Designing a nanobody against VirS

The target is the HTH-type transcriptional regulator VirS from Acinetobacter.

Target sequence: MQQSQALLEKLPNSTQLDERLQQAILKGLQKNQYHIANIAKQLNMSTRQLQRHLQEQNTTYQQRMQELRLLLARQYLQDPHLSLKEIALLLCYSEQSAFQRAFKLWTGLTPQQWRKENT

Starting nanobody, numbered sequentially rather than by an antibody scheme: QVQLVESGGGLVRPGGSLRLSCAASGSISSFGAMGWYRQAPGKQRELVARIFGGGRLDYADSVKGRFTISRDNAKNAVYLQMNSLKPEDTAVYYCNAEDLLSIGEEYWGQGTQVTVSS

Computed backbone of the complex, before any changes:
């Protein structure tokens, strides 16, 4: 059933793996276990297998994790009671300024500006 | 060693269209923002359009509604569709990309000439 659609798209297994990767990273951030070896173990993959999958998508683990942290940051910013420092900590940034610079480069807005535009 | 390679420039009459392409060669993509700048003779380089990894699009006021920026992250490419071209759009157009993992690192193409002449 899904096989005909997979032949027309990149791959259903690749899409499912990307969703599992996203969930693994989200759980890893909560446990401070988000290095690629931790994530690969959660996915029942070797680190090499995960790296190859990401390389085939023209990205790296660090790029993918950074993008996912920044997507999650958008959700946290919708809560006006979470400070920028708290969000940086929740996303495992070493400091608030690192979070703010990455967020601005990826979204085009500072976290404060984002909040104003997306109240 | 990332290199940006532009294509698609040329000579076109007013009202015409061009599509600029820019592809990054080298290692795995790490860009947070990609875009296009232009510089006309005797003028300062100015932002034309920029697309961020999160989906936000920025356009110079002079090109809004006429130009459309898009990107293909799998190919590390950014595109600028330029419609309803005017003589004022004549310039060298430069591709730009900013590194998401090493903030402050950015890359520039060599530029492609766009000439709009009646």
């Amino acid at each position: 059933m899904q096989q005909s659609q997979a032949l027309l798209e990149k791959l259903p297994n690749s899409t499912q793996l990307d969703e599992r990767l996203q969930q693994a990273i989200l759980k890893g951030l909560q446990k401070n276990q988000y290095h690629i070896a931790n994530i690969a173990k959660q996915l029942n993959m070797s680190t090499r297998q995960l790296q190859r999958h990401l390389q085939e998508q023209n990205t790296t683990y660090q790029q993918r994790m950074q993008e996912l942290r920044l997507l999650l940051a958008r959700q946290y910013l919708q809560d006006p009671h979470l400070s920028l420092k708290e969000i940086a900590l929740l996303l495992c940034y070493s400091e608030q300024s690192a979070f703010q610079r990455a967020f601005k480069l990826w979204t085009g807005l500072t976290p404060q500006q984002w909040r104003k535009e997306n109240t | 060693q990332v290199q940006l390679v532009e294509s698609g420039g040329g000579l076109v009459r007013p009202g015409g269209s061009l599509r600029l392409s820019c592809a990054a060669s080298g290692s795995i993509s790490s860009f947070g923002a990609m875009g296009w700048y232009r510089q006309a003779p005797g003028k300062q380089r100015e932002l034309v359009a920029r697309i961020f990894g999160g989906g936000r699009l920025d356009y110079a006021d002079s090109v809004k509604g006429r130009f459309t920026i898009s990107r293909d992250n799998a190919k590390n490419a950014v595109y600028l569709q330029m419609n309803s071209l005017k003589p004022e759009d004549t310039a060298v157009y430069y591709c730009n990309a900013e590194d998401l993992l090493s903030i402050g690192e950015e890359y520039w193409g060599q530029g492609t000439q766009v000439t709009v002449s009646s």

Every structure and outcome here is a computed prediction, not a laboratory measurement.

What do the binder edits G54->A and R56->G do in CDR2? The backbone of G54 hydrogen bonds to target R74 and W106, while R56 lies along target T107, G108 and L109 and forms a salt bridge with target E117.

Prediction: The design scores below the starting nanobody, which is kept. Binder A54 retains the bond to target W106 but loses the one to R74, and binder G56 makes no lasting contact. Either loss could explain the drop.

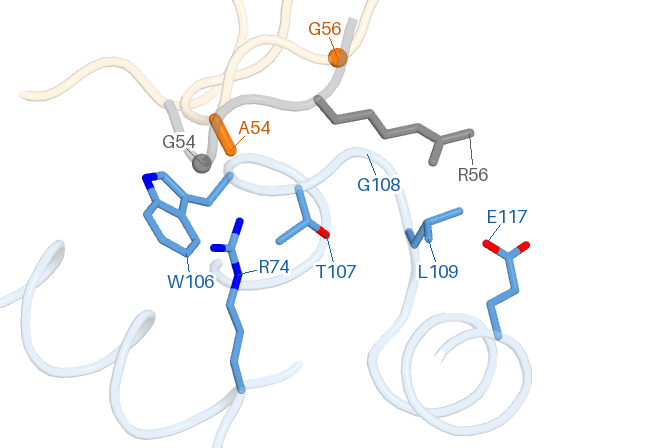
Binder edits G54->A and R56->G, with old side chains in gray, new ones in orange, and target residues including R74, W106 and E117 in blue. Throughout, dashed lines are the polar contacts of just the one model drawn; the text follows the consensus of the predictions, so the two can differ.

How does the binder fare with I28->Q, S30->N and A33->I in CDR1? I28 rests against target N58, S30 meets target Q63, and A33 grazes target L105.

Prediction: Modelled affinity falls sharply. The binder cannot be placed reliably, so there are no new contacts to show which edit is responsible.

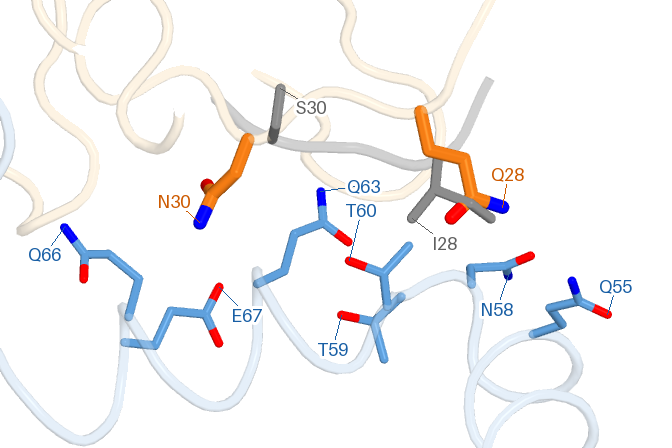
Binder edits I28->Q and S30->N near target N58 and Q63.

What follows from I28->S, S29->T and E98->D? Binder I28 contacts target N58, S29 brushes target N58, T59 and Q63, and E98 in CDR3 leans on target L105.

Prediction: This design scores far below the start and has no dependable bound position. Two of the edits are chemically mild, but their effects cannot be separated from that of removing the isoleucine.

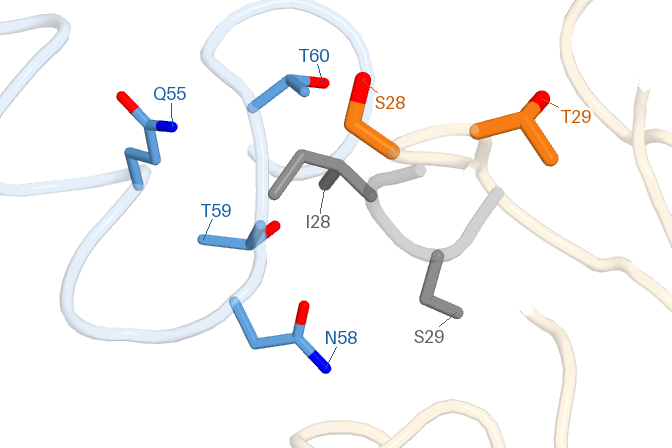
Binder edits I28->S and S29->T near target N58 and T59.

What does L101->R do alone? This CDR3 leucine lies against Q62, Q63 and Q66 on a target helix.

Prediction: The edit is predicted to diminish binding greatly, leaving the binder's placement uncertain. Although glutamines have polar tips, this patch may suit a compact nonpolar side chain better than a long, charged one.

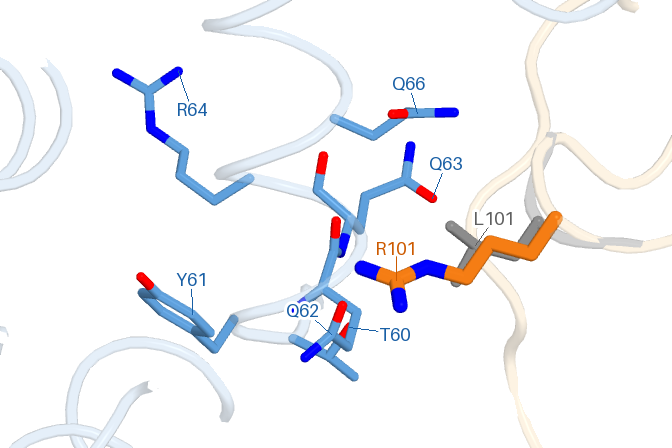
Binder edit L101->R, laid onto the earlier pose beside target Q62, Q63 and Q66.

How do S29->F, G54->V and L101->K act together? Binder S29 skims target N58, T59 and Q63, G54 hydrogen bonds to target R74 and W106, and L101 covers the target's glutamine patch.

Prediction: Computed affinity falls steeply, and no reliable complex emerges. Lysine may share arginine's difficulty at binder position 101, and valine may crowd the CDR2 backbone, but neither effect is isolated.

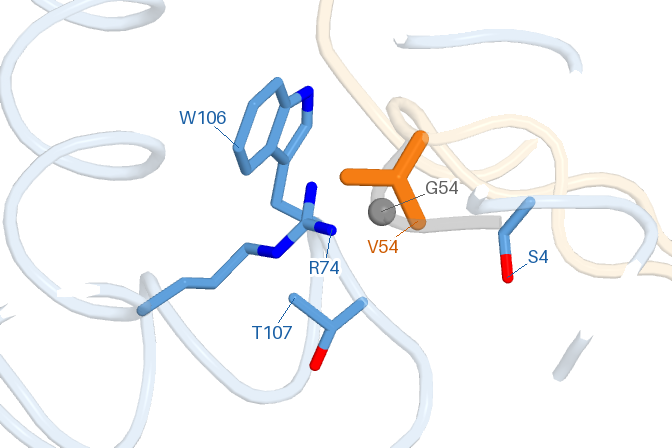
Binder edit G54->V near target R74, W106 and T107.

What happens with S29->H and F31->L in CDR1? Binder S29 has only glancing contact with target N58, T59 and Q63, and binder F31 has no consistent partner on the target.

Prediction: The pair scores below the start, which remains the best design so far. The bound arrangement is uncertain, so contacts offer no explanation.

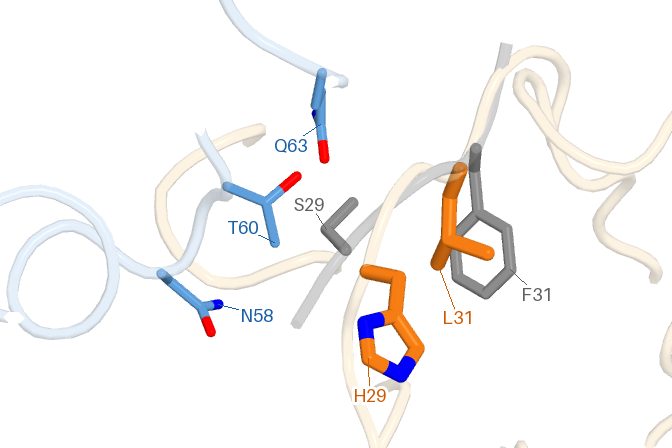
Binder edits S29->H and F31->L near target N58, T60 and Q63.

What is the effect of I28->F and F52->Y? Binder I28 sits against target N58, and F52 in CDR2 lies across target W106, T107 and G108.

Prediction: The pair is predicted to boost binding, and both edits are carried forward. Binder F28 only brushes target T60 and Q63, while Y52 keeps the same partners as the phenylalanine. Tyrosine preserves the aromatic ring and adds a hydroxyl, but the contacts do not reveal which edit helps or why.

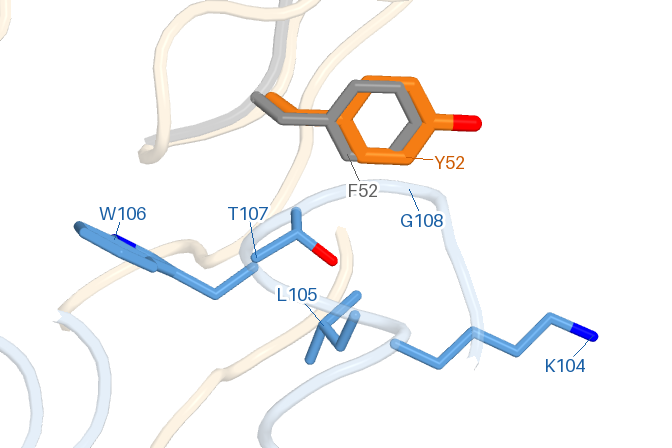
Binder edit F52->Y beside target W106, T107 and G108.

What does adding a methyl group through G53->A do? Binder G53 forms a backbone-to-backbone hydrogen bond with target W106.

Prediction: The design scores far below the best design so far. Binder A53 touches target W106, but the hydrogen bond is gone. Glycine probably permits a close approach or a loop shape that even alanine disturbs.

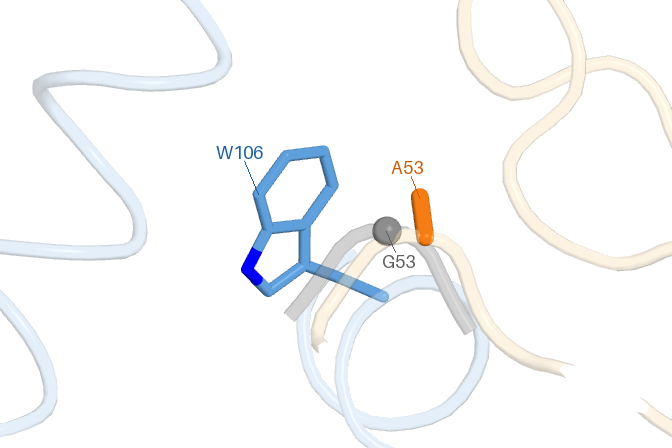
Binder edit G53->A beside target W106.

How does CDR2 respond to R50->K, Y52->H and R56->D? Binder R50 grazes target L105, Y52 covers target W106 through G108, and R56 runs along target T107 through L109.

Prediction: Expected affinity falls a long way. Binder H52 keeps the tyrosine's partners and hydrogen bonds to the backbone of target L105, but binder K50 and L100 lose touch with that leucine. Binder D56 reaches only target T107. A short, negative side chain near target E117 is a plausible cost, though the other edits may contribute.

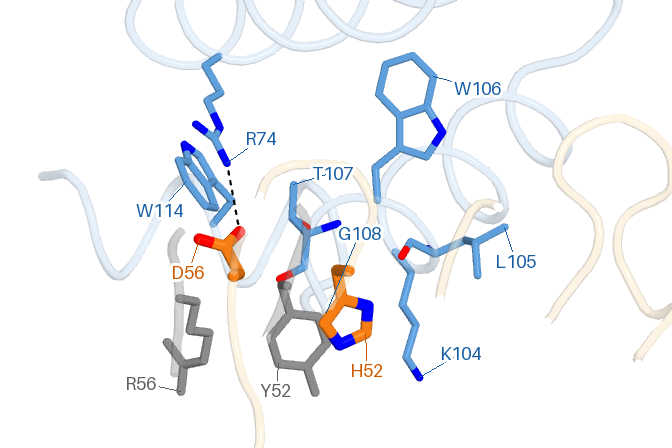
Binder edits Y52->H and R56->D near target L105 through G108.

What comes of D99->Y and L101->S in CDR3? Binder D99 lightly touches target L105, and L101 rests on target Q62, Q63 and Q66.

Prediction: These edits are predicted to diminish binding severely. Binder Y99 still only skims target L105, and S101 keeps just a trace of contact with target Q66. Elsewhere, binder Y52 loses target W106 and binder I103 loses target R101. Serine may be too small and polar to replace the leucine.

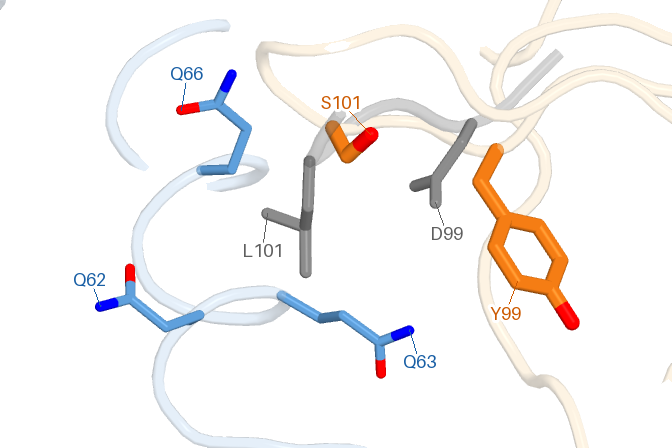
Binder edits L101->S and D99->Y with target Q62, Q63 and Q66.

What if three small binder residues grow, through G32->L, A33->L and G54->I? G32 and A33 brush target L105, G32 also brushes target W106, and G54 hydrogen bonds to that tryptophan's backbone.

Prediction: The design scores far lower, with no trustworthy placement. Each replacement of binder G54 has accompanied a loss, suggesting little room there, although other edits were always present.

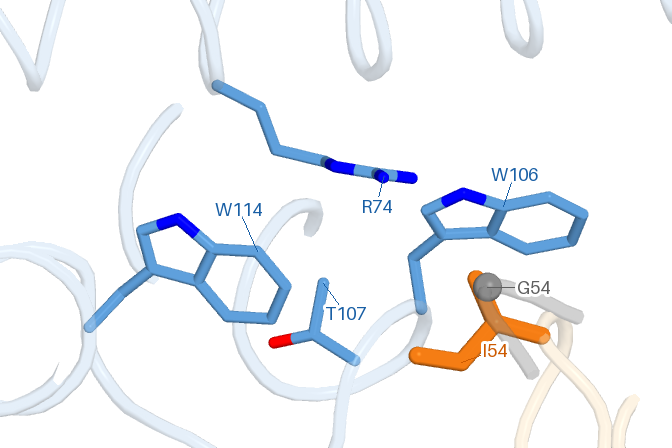
Binder edit G54->I near target R74, W106 and T107.

What does I103->P change? This CDR3 isoleucine contacts target R101.

Prediction: Modelled affinity is about level, and the edit is not adopted. Binder P103 meets target R101 and L105, while binder L100 loses target L70 and L105. The gain and the losses may cancel.

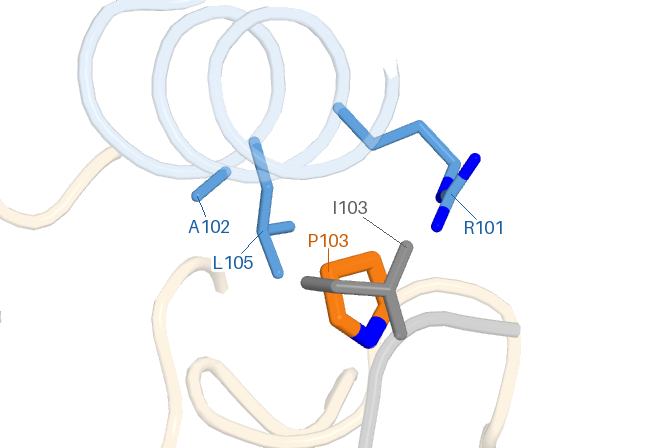
Binder edit I103->P beside target R101, A102 and L105.

How do A33->F, D99->S and I103->P fare as a set? Binder A33 and D99 each graze target L105, and I103 lies against target R101.

Prediction: Computed affinity rises, and all three edits join the best design so far. Binder F33 and P103 both settle against target L105, while S99 stays marginal. Since proline alone was neutral, the gain seems to need at least one of the other edits, perhaps through the new ring helping to bury the target leucine.

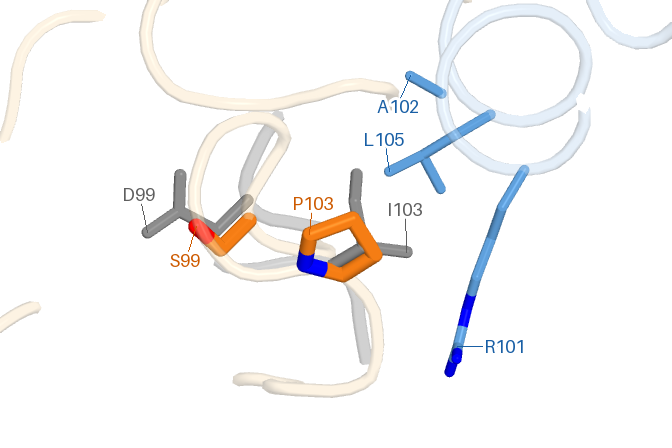
Binder edits I103->P and D99->S near target R101 and L105.

What does E98->D do by itself? Binder E98 lies against target L105, and the edit keeps its charge while removing one methylene group.

Prediction: The edit is predicted to diminish binding greatly. Binder D98 still contacts target L105, so the contacts do not explain the loss. Glutamate's reach may matter for positioning the charge or supporting CDR3.

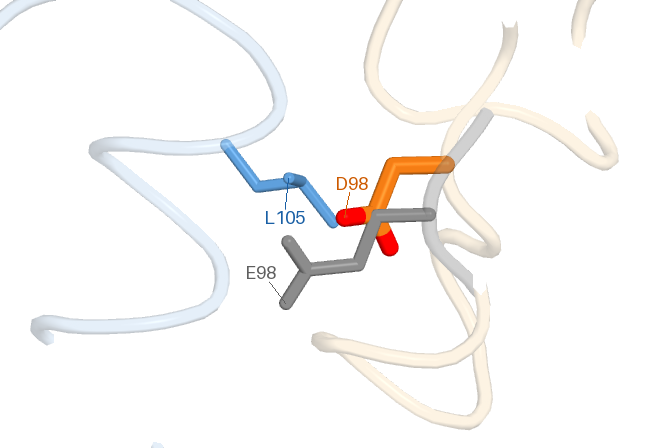
Binder edit E98->D beside target L105.

What results from G32->Y, G53->L and L101->H? Binder G32 skims target L105 and W106, G53 hydrogen bonds to target W106, and L101 contacts target Q62 and Q66.

Prediction: This scores below the best design so far, and the binder sits differently. Its Y32 hydrogen bonds to target E67 and touches target L71, L53 meets target W106 without the backbone bond, and H101 just reaches target W114 and N118. The new contacts apparently do not repay the loss of the earlier arrangement.

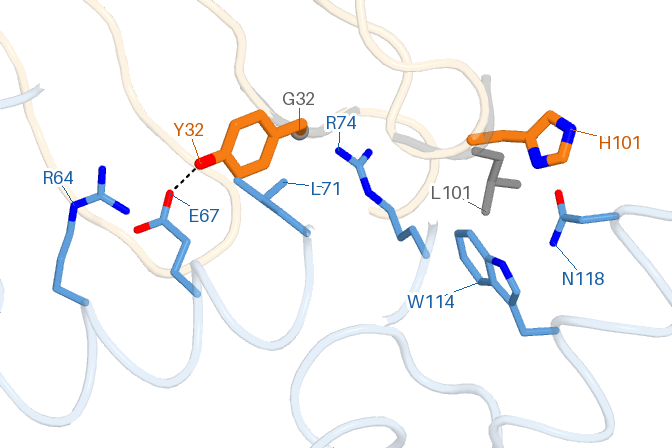
Binder edits L101->H and G32->Y, with the old binder laid onto the new pose, near target E67, L71, W114 and N118.

What do three aromatic edits, G32->F, L100->F and P103->Y, do? Binder G32 brushes target L105 and W106, L100 in CDR3 nestles among target Q66, L70 and W106, and P103 rests on target L105.

Prediction: Expected affinity falls sharply, and the binder finds no well-defined position. The combined bulk may crowd the interface, but no single ring can be blamed.

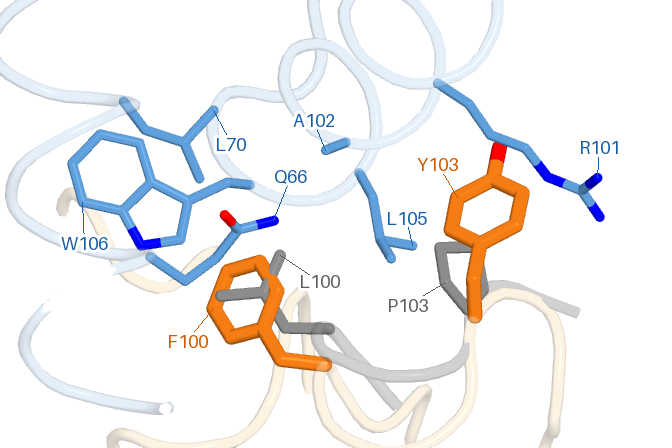
Binder edits L100->F and P103->Y, laid onto the earlier pose near target L70, L105 and W106.

What happens with F33->A and L101->G? Binder F33 covers target L105, and L101 touches target Q62 and Q66.

Prediction: The design scores far lower, and the binder shifts. Its A33 only grazes target L105, and its G101 only grazes target R101. Binder Y52 trades target W106 for L105, G53 gains a backbone bond to target L105, and framework A74 meets target N58. Binder R56 and L100 lose target G108 and L70, respectively. Removing both nonpolar side chains probably lets the interface slip.

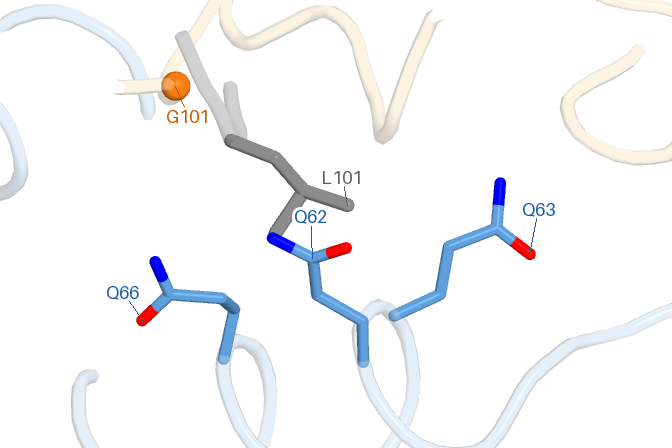
Binder edit L101->G with target Q62, Q63 and Q66.

How does E98->D combine with L100->F? Binder E98 contacts target L105, and L100 sits among target Q66, L70 and W106.

Prediction: Modelled affinity falls steeply. Binder D98 stays on target L105, and F100 touches target Q63, Q66, L105 and W106 but not L70. Binder L101 loses target Q66, while A74 gains a backbone hydrogen bond to target N58. The aspartate, very costly alone, could account for the result.

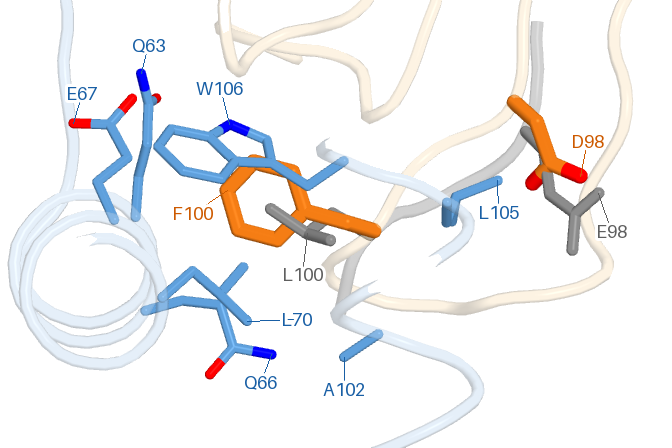
Binder edits L100->F and E98->D near target Q63, Q66, L105 and W106.

What does L100->F do alone? The binder's leucine again starts against target Q66, L70 and W106.

Prediction: The edit is predicted to boost binding and is kept. Binder F100 holds those partners and adds target Q63 and E67. In CDR1, S27 now meets target N58, and S30 exchanges simple contact with target Q63 for a hydrogen bond. The ring likely fills this site more fully, so the earlier losses with F100 probably arose from the edits combined with it.

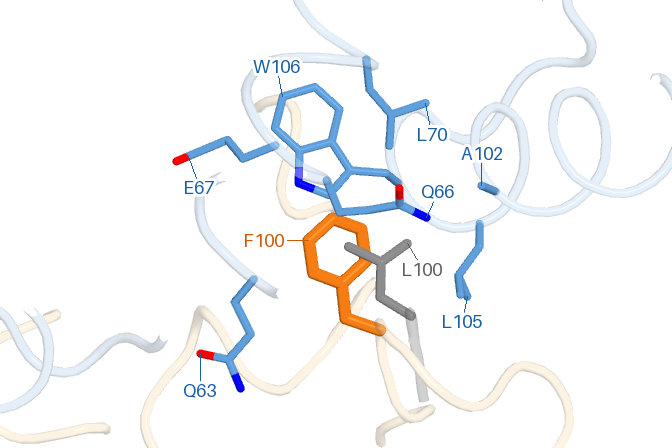
Binder edit L100->F among target Q63, Q66, E67, L70 and W106.

This last design is the best overall, carrying I28->F, A33->F, F52->Y, D99->S, L100->F and I103->P. It scores far above the start, and its interface is predicted with confidence.

Final sequence: QVQLVESGGGLVRPGGSLRLSCAASGSFSSFGFMGWYRQAPGKQRELVARIYGGGRLDYADSVKGRFTISRDNAKNAVYLQMNSLKPEDTAVYYCNAESFLSPGEEYWGQGTQVTVSS

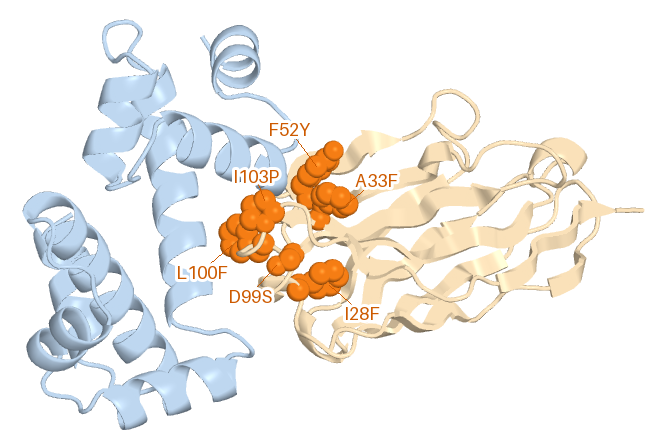
The final complex, with the target in pale blue, the binder in pale orange, and side chains that differ from the start as orange spheres.

The predictions favor a binder that surrounds target L105 and W106 and covers the neighboring helix from Q62 to L70. On that helix, they prefer phenylalanine at binder position 100 and leucine at 101. Around target L105, they favor glutamate at binder position 98, with F33 and P103 supplying nonpolar cover as part of a jointly favorable set of edits.

In CDR2, the favored pattern is an aromatic ring at 52, glycines at 53 and 54 for backbone bonds to target W106, and arginine at 56 reaching target E117. Small polar serines at binder positions 27, 29 and 30 meet target N58, T59 and Q63.

The clearest things to avoid in the binder, each tested alone, are a side chain at 53, aspartate at 98 and arginine at 101. Combined edits also argue, less directly, against bulk at 32 or 54, removing R56, and small or polar replacements for L101.